# Editing a minibinder against a bifunctional DNA primase/polymerase domain

A lone tryptophan sits on a helix of the target, in a site otherwise rich in arginine, proline and aliphatic side chains. The target is a DNA primase/polymerase bifunctional N-terminal domain-containing protein from Mycobacteriales, possibly a single domain of it, and the binder is a helical minibinder of 64 residues.

Target sequence: MKTRSIFRRLAAEFAAQGQRIFPLVPGTKRPYAGSHGHLDATDDPLVVSRWASEMPDANIGIRPPDNLIVLDFDSPEALSWSTEQGLELPPTRTVATRRGWHYYYRLKEPIKARAHVPDVKIDIKTERGFVLAPGSVVEGHGYRLLHEGPVTELPTDWLPLVIRPRPVPRTVDQEGRYQGDPTRLARLLNVMRPGEGRRSFLRWALCQAHRDYAGAELAQAIHALIEAADCIGLDSDNTAELAEWAASQFHQETER

Starting binder: MKKLELNYEEEPDIVVEKAFSTLEKRFPDQKSLLNPVRSSIDPFEPSIDDTLYLLSDFLIWKKQ

Predicted structure:
């Protein structure tokens, strides 16, 4: 895929169409260091012209207006899932991505959107984020316009799947403990580097799991932590001993 | 040390950026832990606030 002069060649046209755009590091989805990402998005021709001169090879991010939602289908399986649910996908602006498609739809009124449809790989992009513009290239794969439009209205049956539910106040104890996905601590451990406190984090996380969960969720949290520790190269015997130690702190009367 | 405070009305990427900026200021010796975590986080995933609170709680505990 050609990445040469993407921003210089294409940005002015998007801005002239009234789309709010901003530059992304060439070949990537990353905003430039020191920028405010999608919050910098604008259709001001003077700003866009300046960016085209300064960063001619940049990818182009589009910040949707508050009356637009982009459904980002990760794969054909995600698209099939929507059909299986009886959800309509009327013809609309569509962009091919590396593994799937972006479908652009209009909203009658602004919503506070979820980040993704639950339990399926359909991401939801709104004014709170951005999408890559057609013509942009990420890891050698271009974003290609398949259907220009017009952008049609999102069918109402999608609304329960895309609207973010009101936050349910967390039930917390006096220590302010958090609840949620029991594997989240393991995911944090999995990205830590050697020498940066991985063992200390594992020790803390095992105890925190016992504070936050019980029963099946606790077992899931502990197993995920042990698996993550093994995957990042911590010693399996030491991990097992630490997990047993942590359990003993919560099944016996112990000082904190 | 005070618990991390998040503004739920802000965009998720702004919430994440401010949270990491706050954590880097409070724990300047933890930059090499924070950088990989920051790079791995999807600001738009469900329950991102729980992840940020857990990270903050760990760093507070570690400093004690």
């Amino acid at each position: 895929m050609k990445t040469r002069s993407i921003f210089r060649r294409l940005a002015a046209e998007f801005a002239a169409q009234g789309q709010r755009i901003f530059p992304l590091v060439p070949g990537t989805k990353r905003p430039y260091a020191g920028s405010h990402g999608h919050l910098d998005a604008t259709d001001d021709p003077l700003v866009v012209s300046r960016w085209a001169s300064e960063m001619p090879d940049a990818n182009i991010g589009i910040r949707p207006p508050d009356n637009l939602i982009v459904l980002d289908f990760d794969s054909p399986e995600a698209l099939s899932w929507s059909t299986e649910q009886g959800l309509e996908l009327p013809p609309t602006r569509t962009v091919a991505t590396r593994r799937g498609w972006h479908y652009y739809y209009r909203l009658k009124e602004p919503i506070k959107a979820r980040a993704h449809v639950p339990d399926v790989k359909i991401d939801i992009k709104t004014e709170r984020g951005f999408v890559l513009a057609p013509g942009s290239v990420v890891e050698g794969h271009g974003y290609r316009l398949l259907h220009e439009g017009p952008v049609t209205e999102l069918p109402t049956d999608w609304l329960p799947l895309v609207i973010r539910p009101r936050p349910v106040p967390r039930t917390v104890d006096q220590e302010g403990r958090y609840q949620g996905d029991p594997t989240r601590l393991a995911r944090l451990l999995n990205v830590m580097r050697p020498g940066e406190g991985r063992r200390s984090f594992l020790r803390w996380a095992l105890c925190q799991a016992h504070r936050d969960y019980a029963g099946a969720e606790l077992a899931q949290a502990i197993h995920a932590l042990i698996e993550a520790a093994d995957c990042i190269g911590l010693d399996s015997d030491n991990t097992a001993e630490l997990a047993e130690w942590a359990a003993s702190q919560f099944h016996q009367e112990t000082e904190r | 040390m005070k618990k991390l405070e998040l503004n739920y009305e802000e965009e998720p990427d702004i919430v994440v950026e401010k949270a990491f900026s706050t954590l880097e200021k409070r724990f300047p010796d933890q930059k090499s832990l924070l950088n990989p975590v920051r790079s791995s986080i999807d600001p738009f995933e469900p329950s991102i606030d729980d992840t940020l609170y857990l990270l903050s709680d760990f760093l507070i505990w570690k400093k004690q």

Every structure and outcome here is computed by a predictive model, and none comes from a binding experiment. Each candidate is made from, and compared with, the parent sequence, meaning the best design so far. Edited positions always belong to the binder.

## E to D at position 45

Predicted affinity is about the same with E to D at position 45. The edit shortens a loop side chain and keeps its negative charge. Neither version has a reliable placement on the target, so there are no contacts to compare, and the starting binder remains the parent sequence.

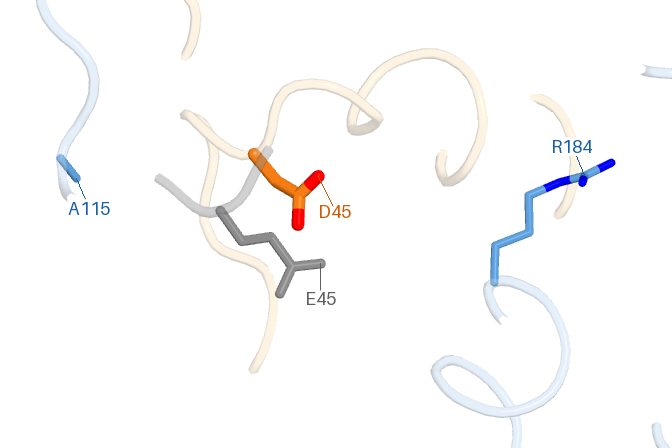
E to D at position 45, with the old side chain in gray, the new one in orange, and target residues A115 and R184 in blue. Each close-up shows one of several predicted models, with close polar atoms joined by dashes; some don't hold up in repeat predictions, and the text doesn't count them.

## D to R at position 13

With D to R at position 13, the candidate is expected to be a weaker binder. The edit reverses a charge in the first helix. An arginine-rich site may disfavor another positive charge, but this is an inference, since the binding mode remains uncertain. D13 stays.

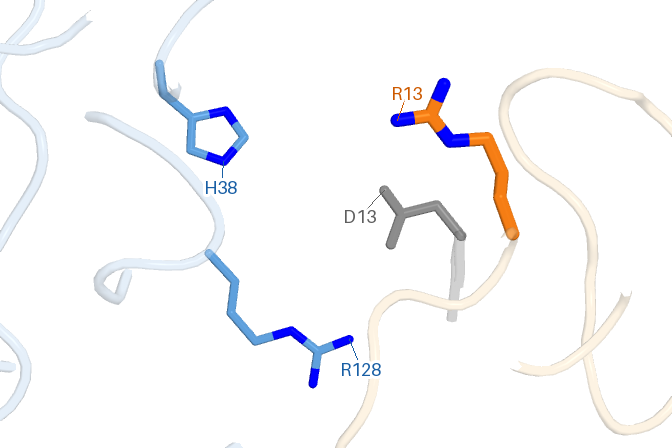
D to R at position 13, shown with target residues H38 and R128.

## V to I at position 37 and W to F at position 61

Combining V to I at position 37 with W to F at position 61 lowers predicted affinity. One edit enlarges a branched side chain in the second helix, and the other shrinks an aromatic one in the third. No dependable contacts show which is responsible, and both are dropped.

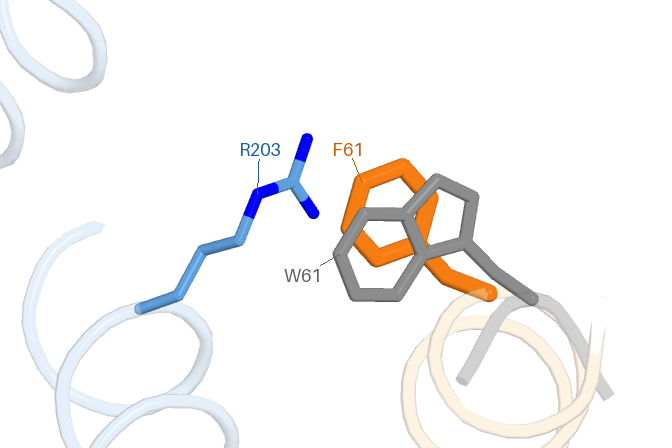
W to F at position 61 with target R203, the old binder laid onto the new pose.

## F to Y at position 58

F to Y at position 58 leaves predicted affinity essentially unchanged. Tyrosine adds a hydroxyl to a ring in the third helix, but the binder still has no well-defined position on the target. The parent sequence is retained.

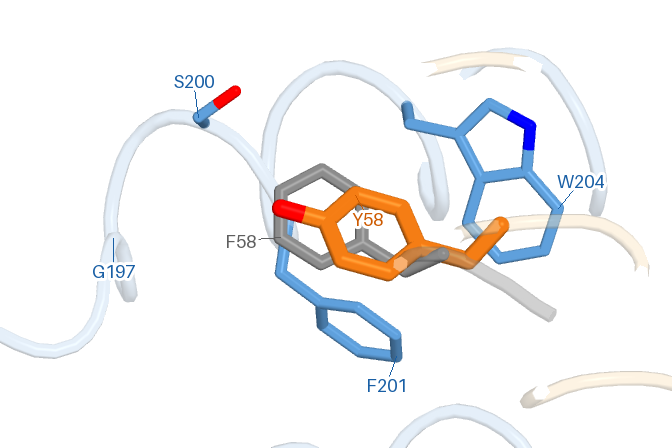
F to Y at position 58, with target residues G197, S200, F201 and W204.

## W to A at position 61

A weaker binder is expected from W to A at position 61. Alanine removes the whole indole ring from this third-helix position. Both candidates that shrink W61 fare worse, which suggests that its broad surface is useful, although the complexes are too uncertain to show how. W61 is kept.

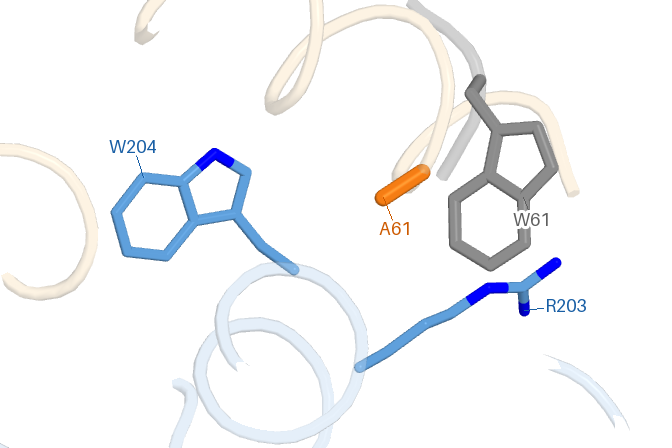
W to A at position 61 with target R203 and W204, the old binder superimposed on the new pose.

## F to N at position 58

Predicted affinity is lower after F to N at position 58. A small polar amide replaces the ring, again without trustworthy contacts. Since tyrosine is tolerated here and asparagine is costly, the position seems to prefer an aromatic side chain. The edit is set aside.

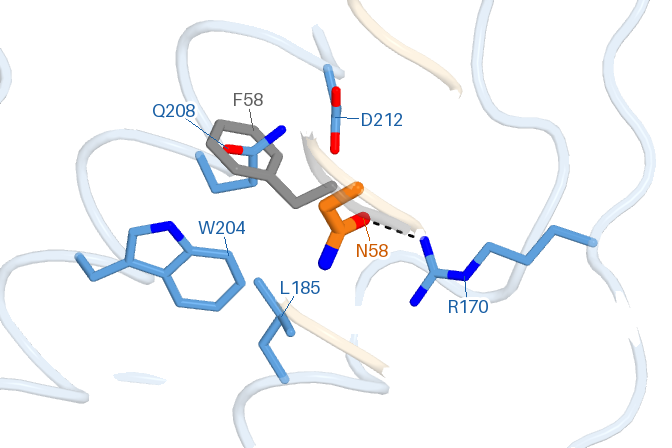
F to N at position 58 with target R170, L185, W204, Q208 and D212, the old binder laid onto the new pose.

## E to L at position 45

E to L at position 45 makes little difference to predicted affinity, and the parent sequence stands. Neither shortening this loop acid nor making it hydrophobic has a clear effect. With the binder's placement unresolved, however, that says little about its role in a defined interface.

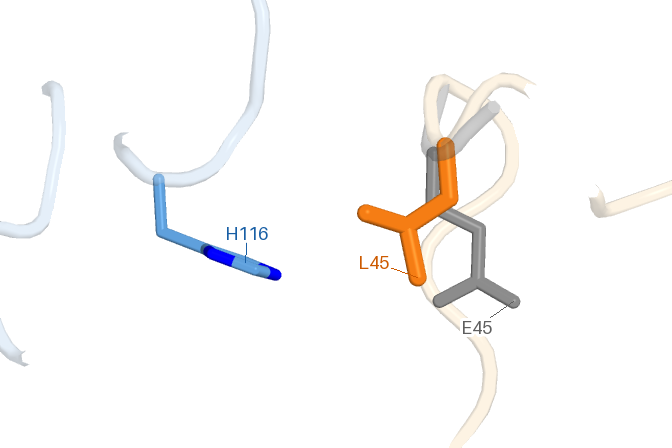
E to L at position 45 with target H116, the old binder overlaid on the new pose.

## P to E at position 43 and F to Y at position 58

The candidate carrying P to E at position 43 and F to Y at position 58 is expected to be a stronger binder. It also settles into a defined position on the target. Binder Y58 lies against target F201 and W204 and forms a hydrogen bond to the F201 backbone, while E43, in the binder's second helix, only grazes target R187.

Tyrosine alone made no clear difference, so the gain appears to need the edit at position 43, by itself or in partnership. The faint contact of E43 hardly explains it; removing proline may instead free the local backbone. Both edits enter the parent sequence.

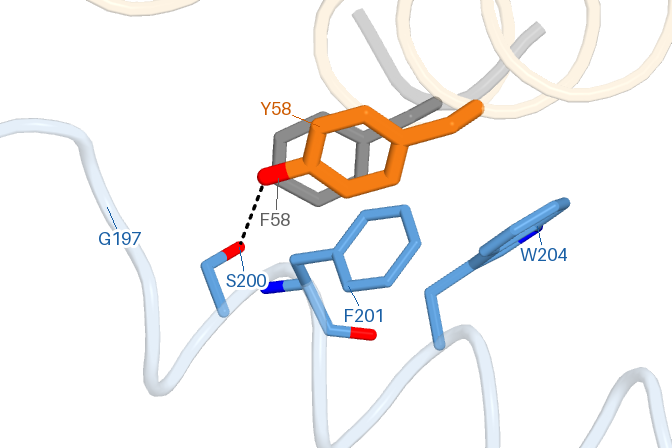
F to Y at position 58 in the paired edit, with target G197, S200, F201 and W204.

## D to Y at position 49

Predicted affinity is much higher with D to Y at position 49. The aspartate, in the third helix, makes only marginal contact with target V168, whereas the tyrosine rests against target P167. Aromatic rings pair well with proline rings, so this nonpolar stretch of target loop probably suits tyrosine better than a charged group. Y49 is carried forward.

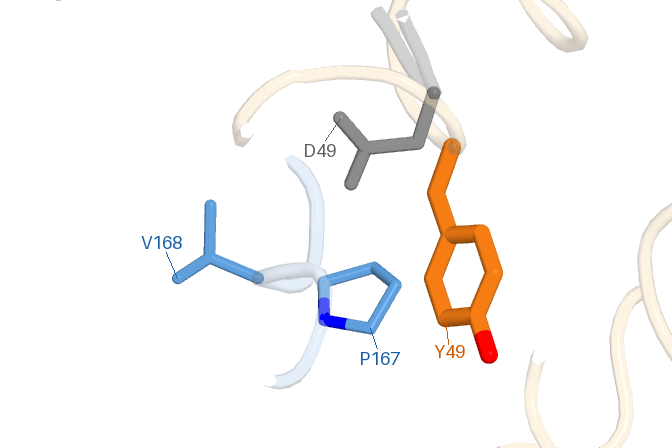
D to Y at position 49, with target residues P167 and V168.

## E to W at position 9 and D to K at position 50

Together, E to W at position 9 and D to K at position 50 are expected to give a much weaker binder. In the parent sequence, loop residue E9 has no persistent contact with the target. D50, in the third helix, forms salt bridges with target R170 and R184 and lies against Y178 and R184.

After the edits, the binder can no longer be placed reliably. Putting lysine beside those arginines is the likelier cause, as it turns attraction into repulsion, but neither edit is tested alone. Both are discarded.

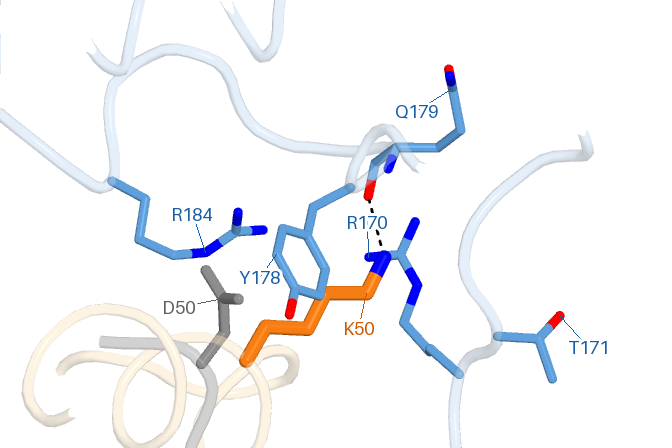
D to K at position 50, with target R170, T171, Y178, Q179 and R184.

## Y to N at position 58

Y to N at position 58 sharply lowers predicted affinity. Asparagine still reaches target F201 and W204, but loses the tyrosine's contact with S200 and its hydrogen bond to the F201 backbone. Asparagine also fared worse than phenylalanine, which has no hydroxyl, so the missing ring probably accounts for part of the cost. Y58 stays.

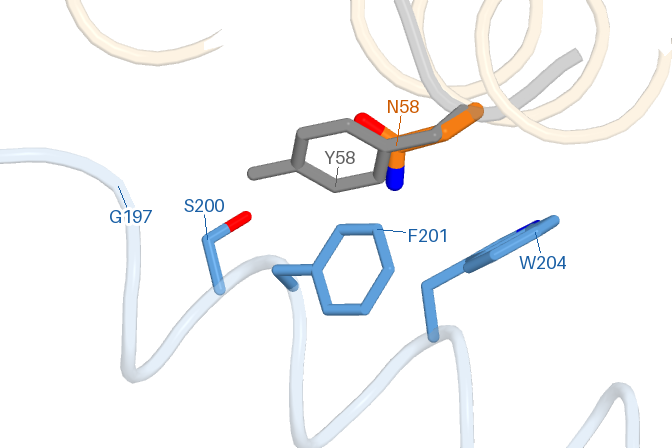
Y to N at position 58, with target G197, S200, F201 and W204.

## P to T at position 36

A much stronger binder is expected from P to T at position 36. The proline, in the second helix, leans on target R193, while the threonine forms a hydrogen bond to target E196. Elsewhere, binder L33 gains contact with E196 and binder L54 with target L188, although Y58 loses its hydrogen bond to the target backbone.

Threonine supplies a hydroxyl and restores the backbone NH that proline lacks. The benefit may therefore come from both the new bond and a better-seated helix. This candidate becomes the parent sequence.

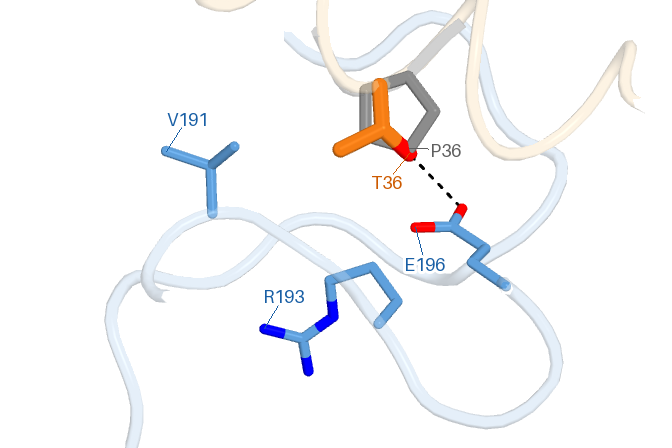
P to T at position 36 with target V191, R193 and E196, the old binder laid onto the new pose.

## F to I at position 44 and Y to Q at position 53

Predicted affinity holds roughly level after F to I at position 44 and Y to Q at position 53. F44, in the second helix, sits against target R187, L188 and V191, and isoleucine keeps no lasting contact. Y53, in the third helix, lies along target R170, which glutamine only brushes. The contacts do not explain why these losses cost so little. Neither edit is adopted.

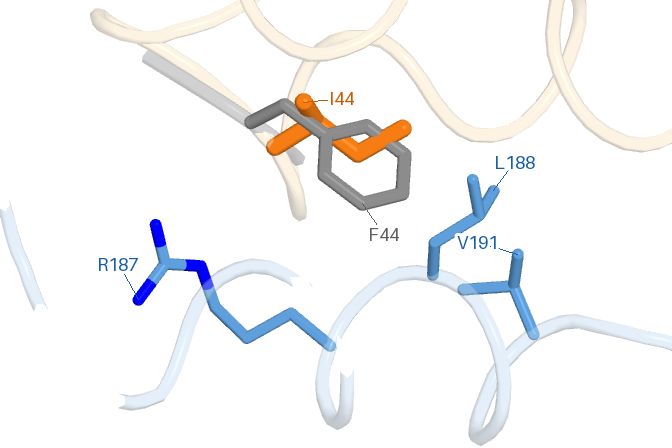
F to I at position 44, with target residues R187, L188 and V191.

## L to M at position 55

With L to M at position 55, the candidate is expected to bind about as well as the parent sequence. The longer methionine turns a slight contact between this third-helix position and target L188 into fuller packing, and binder Y58 regains its hydrogen bond to the backbone of target F201. Added contacts evidently need not raise predicted affinity, and L55 remains.

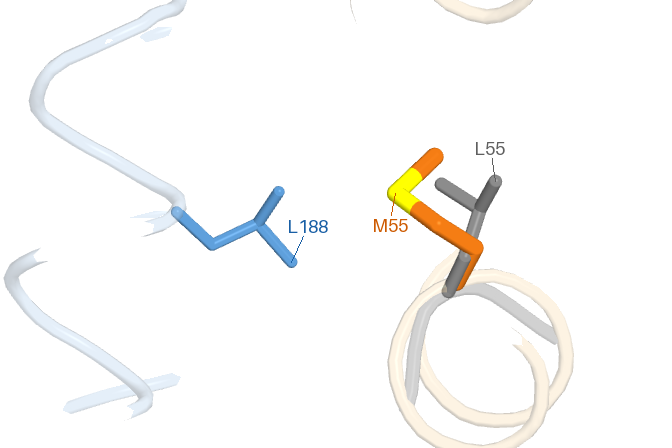
L to M at position 55, with target residue L188.

## D to F at position 42

No clear shift in predicted affinity follows D to F at position 42. The aspartate, in the second helix, forms salt bridges with target R128 and R164. Phenylalanine lies against the same arginines, and binder T36 gains contact with target R193. Arginine can partner either an acid or an aromatic face, so one interaction may offset the other. D42 is retained.

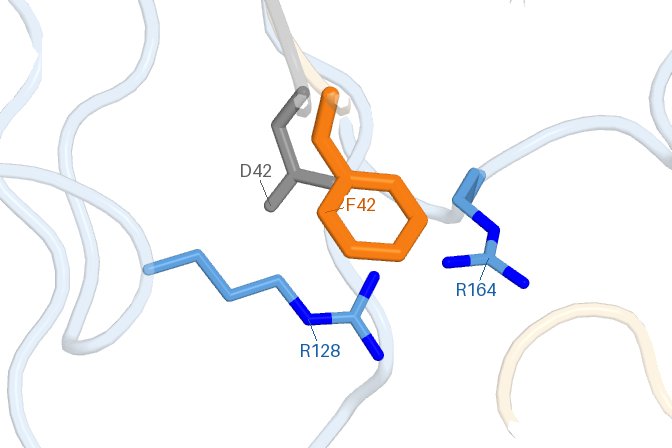
D to F at position 42, with target residues R128 and R164.

## The resulting design

The best design overall carries P to T at position 36, P to E at position 43, D to Y at position 49 and F to Y at position 58. It is expected to be a much stronger binder than the start, and its interface is modelled with confidence.

Final binder: MKKLELNYEEEPDIVVEKAFSTLEKRFPDQKSLLNTVRSSIDEFEPSIYDTLYLLSDYLIWKKQ

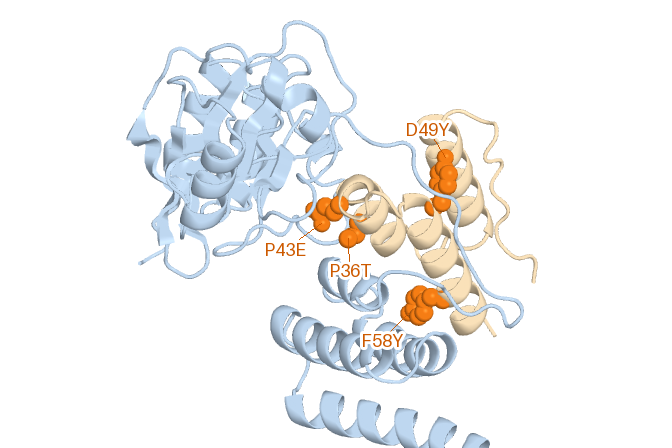
The whole final complex, with the target in pale blue, the binder in pale orange and the side chains that differ from the start as orange spheres.

## What this target wants from a binder

The predictions favor large nonpolar side chains around target W204, supplied by binder L54, Y58 and W61. In the final complex, Y58 also forms a hydrogen bond to target S200. The largest gains come from an aromatic ring at position 49, against target P167, and from a small hydrogen-bond donor at position 36, facing target E196.

Acids on the binder meet the target's basic residues: D50 pairs with R170 and R184, D13 with K112 and R164, and the untested D57 with R170. Position 42 accepts either an acid or an aromatic ring, and positions 44, 53 and 55 tolerate the edits tried.

The predictions argue against proline at position 36 and probably at 43, against small side chains at 58 and 61, and against positive charge at 13 and probably at 50.